# Swaps in a minibinder against a Sphingomonas mucosissima helix-turn-helix domain protein

The target was a helix-turn-helix domain protein from Sphingomonas mucosissima.

Target sequence: MTSDNITEPAQRRYLDEAELAERLGLSVKFLRKQRHLQLPPAYARFGRRIRYPVSEIERFEASALQPLADQSPSARRKDS

Starting binder: SRLSYTIRMAINYLANRYREARRRGASEAELAEIKRQIRAYLELLGEEEGGISEEELEEIERAILSA

Predicted starting complex, target first:
Amino acid sequence: MTSDNITEPAQRRYLDEAELAERLGLSVKFLRKQRHLQLPPAYARFGRRIRYPVSEIERFEASALQPLADQSPSARRKDS
Amino acid sequence: SRLSYTIRMAINYLANRYREARRRGASEAELAEIKRQIRAYLELLGEEEGGISEEELEEIERAILSA
Repeated sequence: MTSDNITEPAQRRYLDEAELAERLGLSVKFLRKQRHLQLPPAYARFGRRIRYPVSEIERFEASALQPLADQSPSARRKDS
Repeated sequence: SRLSYTIRMAINYLANRYREARRRGASEAELAEIKRQIRAYLELLGEEEGGISEEELEEIERAILSA
């Protein structure tokens, strides 16, 4: 029996809906809407289960280091 | 809000994918799909922030895609 002491197999890990929702600060309901609209992050389907590759989530999070181009606050002009 | 922050994250992610796809010479259909995804997220962002006009949405989209 060969013993492997390598503890970095994270590349092949997946998150389920609840784990991703918690990690990104979303609701599971919102993730289902994203999936219905065919929006990223990418997911895999194993039977009835939805799995999100960790590598895709990390890439997604890396984008958070750069804010969207300065959005104009005029989008909130409507008082009513 | 955390939702607005995550939606902005998604838009940045898609903008990068759009640029990379253009660089690779992806099909017009593939580019159009990424644009659709960006627009869908912009609409979701507007819903969180009290709405967004078609004109504002188009301006933001154009700025994202032209960068």

All structures and outcomes here are model predictions, untested by experiment.

## T6V

For predicted binding, T6V was beneficial. In the binder's first helix, T6 had hydrogen-bonded to the backbone of target L24 and rested against L24 and L26. Valine gave up L24, kept L26 and reached target F60. A methyl group probably suited these nonpolar neighbours better than a hydroxyl. This variant became the working design.

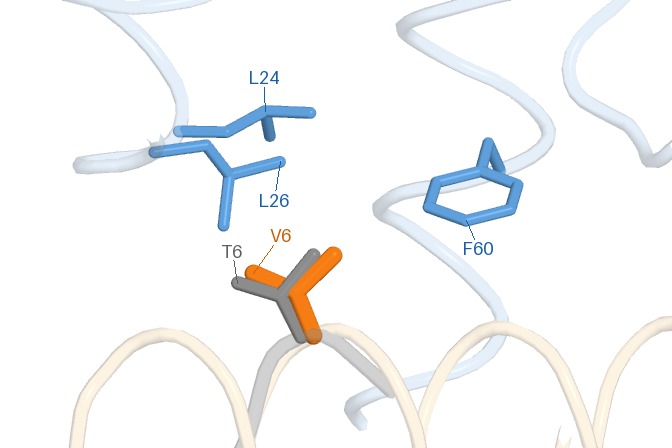
T6V beside target L24, L26 and F60, with the old side chain gray, the new one orange and target residues blue. Here and below, any dashes link polar atoms that lie close in one sampled model; only those that persist from model to model count as bonds in the text.

## R2N/L14Y

Relative to the working design, R2N/L14Y was predicted to bind far worse. Binder R2 and L14, both in the first helix, had touched target G25 and P40 respectively. The variant could not be placed reliably on the target and was dropped. Tyrosine may have crowded P40, but neither swap was tried alone.

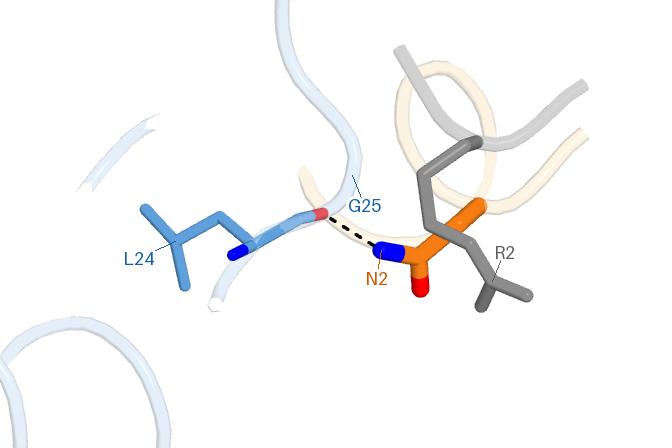
R2N with target L24 and G25.

## Y41W

Modelling placed Y41W far below the working design. In the binder's second helix, Y41 had lain against target L39 and P40 and hydrogen-bonded to the P40 backbone. With tryptophan, no dependable complex emerged. Its larger ring system and lack of a hydroxyl plausibly spoiled a close fit, and tyrosine stayed.

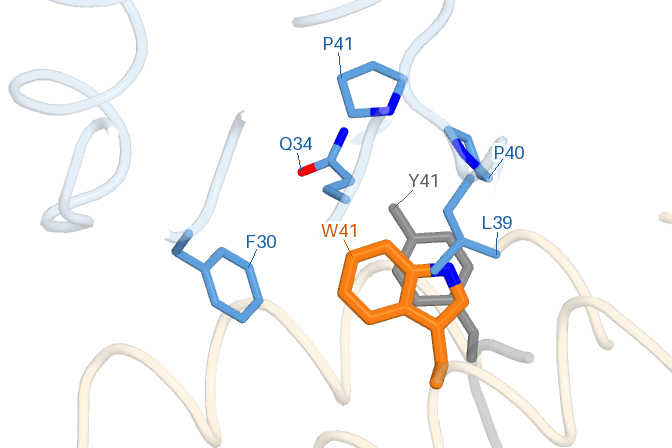
Y41W with target F30, Q34, L39, P40 and P41.

## M9D

The M9D swap brought a large predicted impairment. In the binder's first helix, M9 had spanned target F60, E61 and A64, whereas aspartate reached only A64. Binder Y41 gained a contact with target Q34, which did not make up the difference. The likely costs were uncovering F60 and placing a negative charge near E61. The swap was discarded.

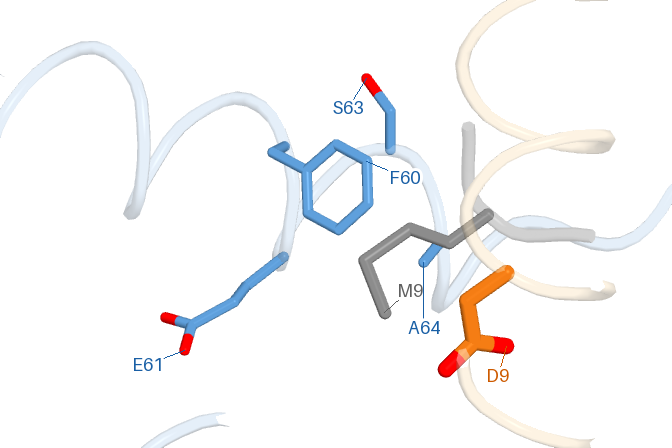
M9D with target F60, E61, S63 and A64.

## R2K/Y41R

The R2K/Y41R variant, modelled with the target, seemed a much weaker binder. Its position was uncertain, and it was set aside. Lysine preserved the charge at binder position 2, while arginine replaced the ring against target L39 and P40 with a flexible, charged chain. That made Y41R the likelier cause, though it was not isolated.

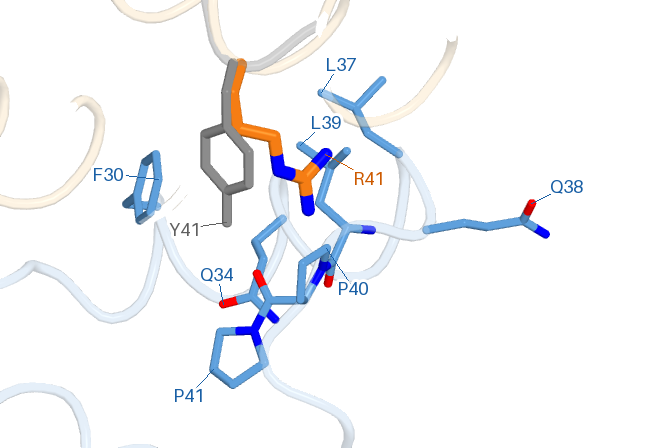
Y41R superimposed on the earlier design's pose, near target Q34, L39 and P40.

## R2K/Y13E/Y41I

R2K/Y13E/Y41I was very harmful to predicted binding. Binder Y13, in the first helix, had contacted target P40, R59 and F60 and hydrogen-bonded to E56. This variant removed both tyrosines bordering P40 and introduced an acid where the acidic E56 might repel it. No trustworthy structure was available to separate these possibilities, and none of the swaps was kept.

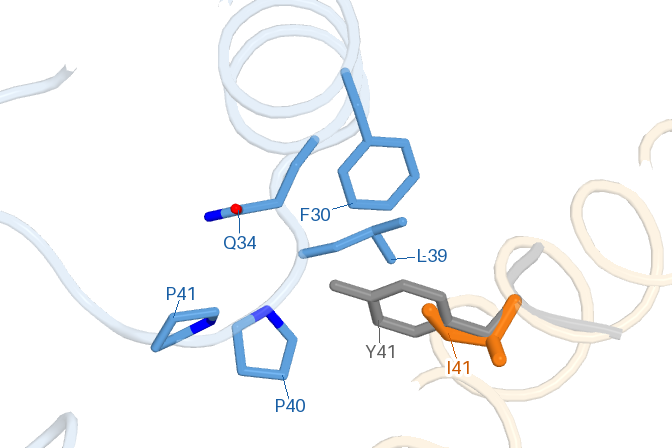
Y41I superimposed on the earlier design's pose, near target F30, L39 and P40.

## I7V/L44N

Compared with the working design, I7V/L44N was expected to bind far worse. Binder I7 and L44 had met target F30 from the first and second helices, with L44 also touching target K33. Shortening one and making the other polar may have stripped F30 of its nonpolar cover. The variant found no convincing placement and was abandoned.

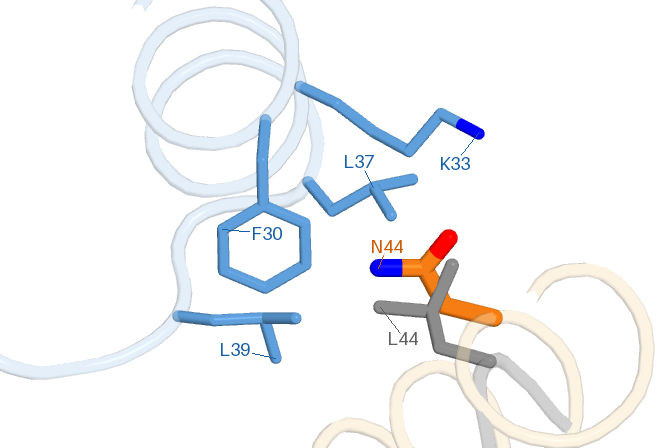
L44N overlaid on the earlier design's pose, with target F30, K33, L37 and L39.

## L14I/L44M

The prediction put L14I/L44M well below the working design. Both side chains stayed hydrophobic, yet the complex could no longer be modelled with confidence. Leucine's shape may have mattered against target P40 at binder position 14, against target F30 and K33 at position 44, or at both sites. Both leucines were retained.

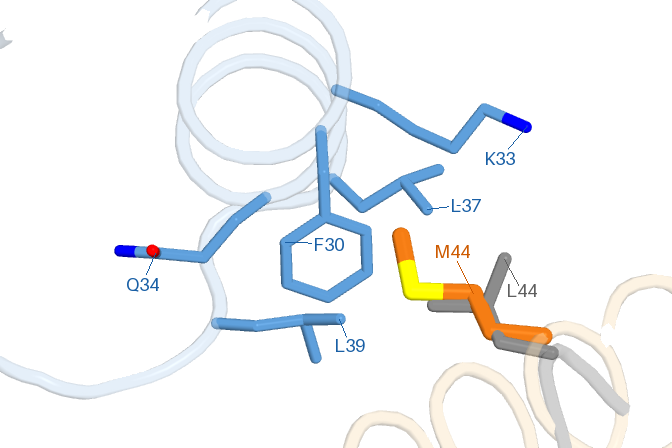
L44M overlaid on the earlier design's pose, with target F30, K33 and L37.

## A10L

Changing the binder by A10L impaired predicted binding. Like alanine, leucine at this first-helix position touched target F60, but binder V6 lost its own contact with that ring, while binder Y41 picked up target Q34. The extra bulk apparently shifted how the helices sat. The swap was not adopted.

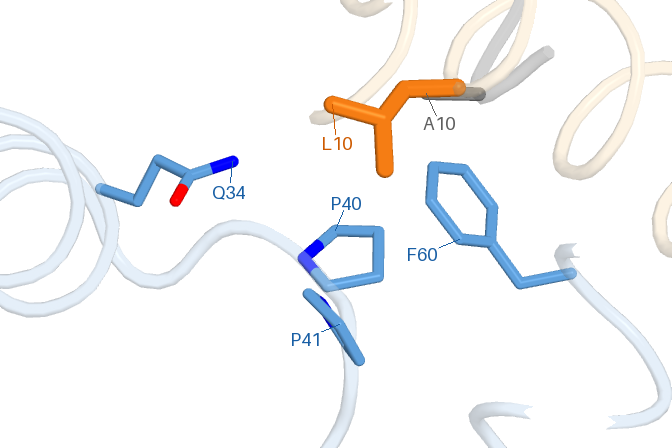
A10L with target Q34, P40, P41 and F60.

## R2Q/Y5V/Q37L

In the model, R2Q/Y5V/Q37L appeared to be a far weaker binder. Binder R2 had touched target G25, and binder Y5 had touched target A64. In the second helix, Q37 had leaned on target L39 and P40 and hydrogen-bonded to the backbone of target Q38, a bond that leucine's side chain cannot make. With three swaps and no reliable arrangement, the cause remained open. The working design stood.

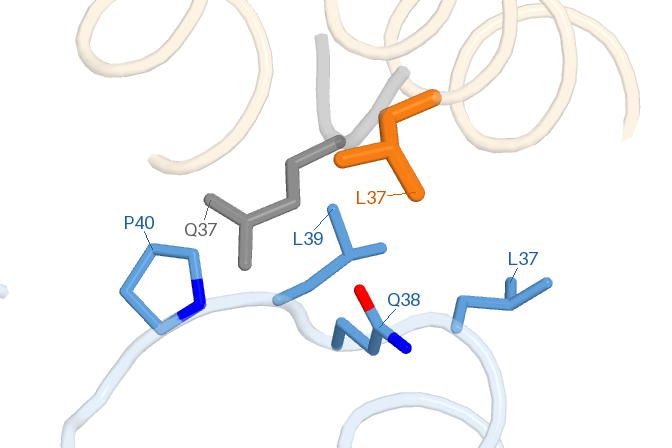
Q37L with target L37, Q38, L39 and P40.

## M9I/I60M

For computed binding, M9I/I60M was beneficial. Binder I9 kept target F60 and A64 while letting go of E61. Set beside M9D, this suggested that position 9 needed nonpolar contact with F60 more than any contact with E61. Binder position 60, in the third helix, had no consistent target partner before or after. The contacts did not explain the gain, and both swaps entered the working design.

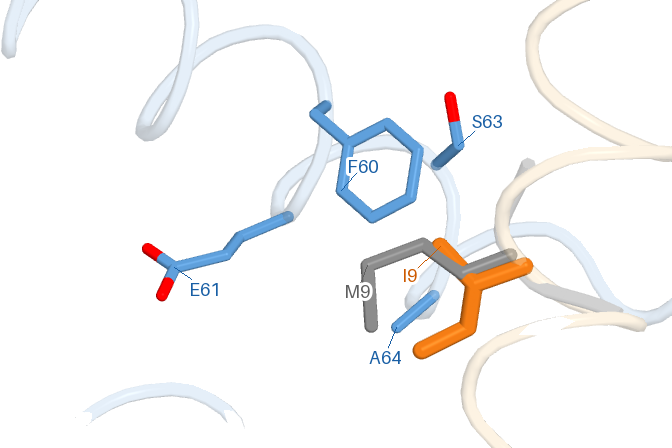
M9I with target F60, E61, S63 and A64.

## S53T

Relative to the working design, S53T was predicted to bind about the same. Neither serine nor threonine in this binder loop made lasting contact with the target, so the added methyl presumably had little to act on. Serine stayed.

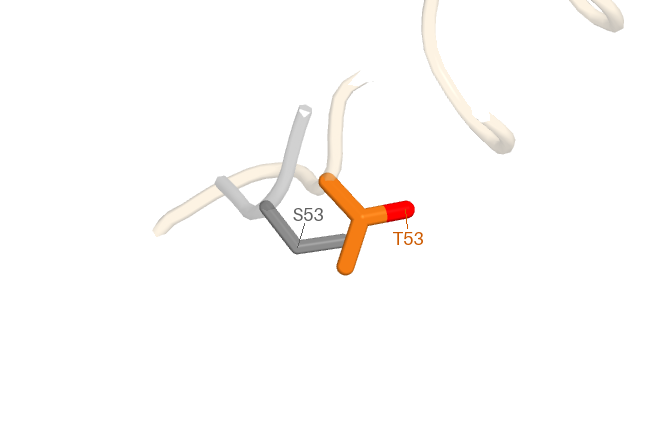
S53T, with no target residue near enough to draw.

## Y5P/R36L/Y41F

Modelling ranked Y5P/R36L/Y41F far below the working design. Binder Y5 had only grazed target A64, but proline could have distorted the first helix. The other swaps removed hydrogen-bonding groups from the second helix, where R36 had engaged the target backbone at L37 and Q38, and Y41 at P40. Any of these changes could have left the complex so poorly defined, and the variant was rejected.

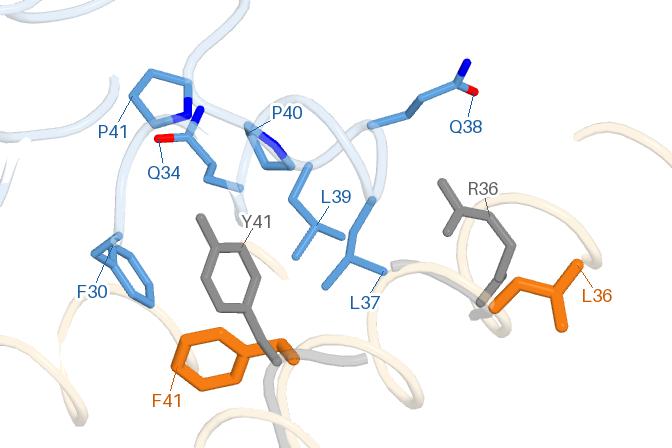
Y41F and R36L superimposed on the earlier design's pose, with target L37, Q38, L39 and P40.

## L3R/A10G/Y13F

The swaps L3R/A10G/Y13F enhanced predicted binding. Binder R3 lay against target F30, as leucine had. Binder F13 kept target P40, R59 and F60 but gave up the hydrogen bond to E56, and binder G10 only brushed F60. Given the A10L result, a smaller residue may have let the first helix settle more comfortably, although glycine usually costs helix stability. No single swap could be credited, and all three joined the working design.

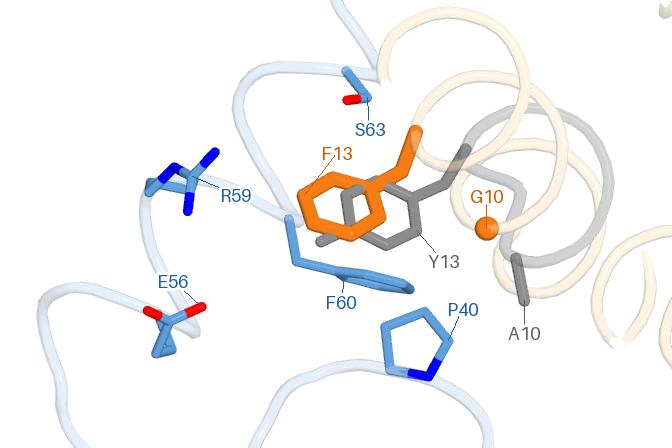
Y13F and A10G with target P40, E56, R59, F60 and S63.

## N12V/R17Y

Modelled in complex with the target, N12V/R17Y seemed a weaker binder. In the first helix, binder N12 had hydrogen-bonded to the backbone of target S63 and Q66 and touched S63 and L68. Valine kept only the packing against S63, and binder Q37 also lost its bond to target Q38. Neither residue at binder position 17 engaged the target steadily, so the lost hydrogen bonds were the likelier explanation. The pair was dropped.

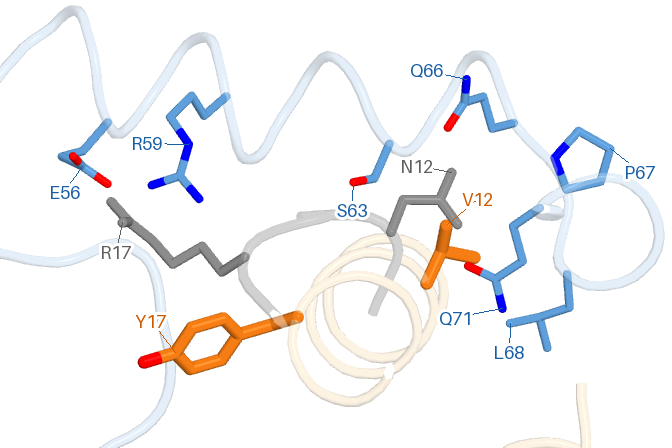
N12V and R17Y with target R59, S63, Q66 and L68.

## E28R/G51N

For predicted binding, E28R/G51N was essentially inconsequential. Binder position 28, in the second helix, and position 51, in a loop, made no persistent target contacts in either form, which probably explained why even a charge reversal mattered so little. Neither swap was carried forward.

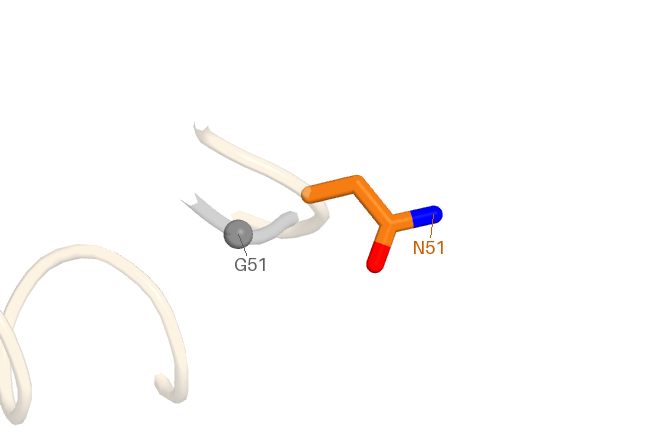
G51N, with no target residue close enough to show.

## L3R/T6V/M9I/A10G/Y13F/I60M together

The best design overall carried these six swaps. Its interface was modelled with confidence, and it was predicted to bind far better than the starting binder.

Final binder: SRRSYVIRIGINFLANRYREARRRGASEAELAEIKRQIRAYLELLGEEEGGISEEELEEMERAILSA

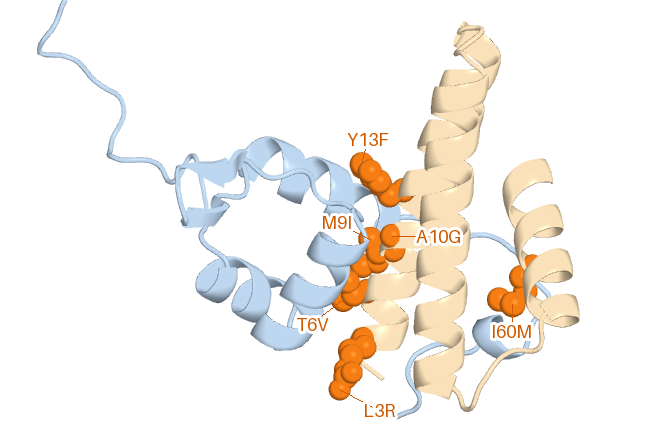
The whole final complex, with the target pale blue, the binder pale orange and side chains that differ from the start as orange spheres.

The predictions favored a nonpolar first-helix face around target F60: valine at binder position 6, isoleucine at 9, a very small residue at 10 and an aromatic ring at 13, whose hydroxyl was dispensable. They also favored keeping binder I7 against target F30, L14 against target P40 and L44 beside target K33 and L37, though those positions were only changed in combination.

The favored polar side chains mostly addressed the target's backbone: binder N12 at S63 and Q66, R36 at L37, Q37 at Q38 and, in the final model, R2 at L24. Binder Y41 combined packing on target L39 and P40 with hydrogen bonds to the P40 backbone and Q34, and every variant that replaced it fared far worse. The salt bridge from binder E47 to target K33 and the final contact of binder M60 with target S72 were not probed on their own.

The predictions argued most directly against aspartate at binder position 9, bulk at 10 and tryptophan at 41. More tentatively, they favored leaving the backbone hydrogen bonds and both interface leucines intact, even where a swap looked conservative.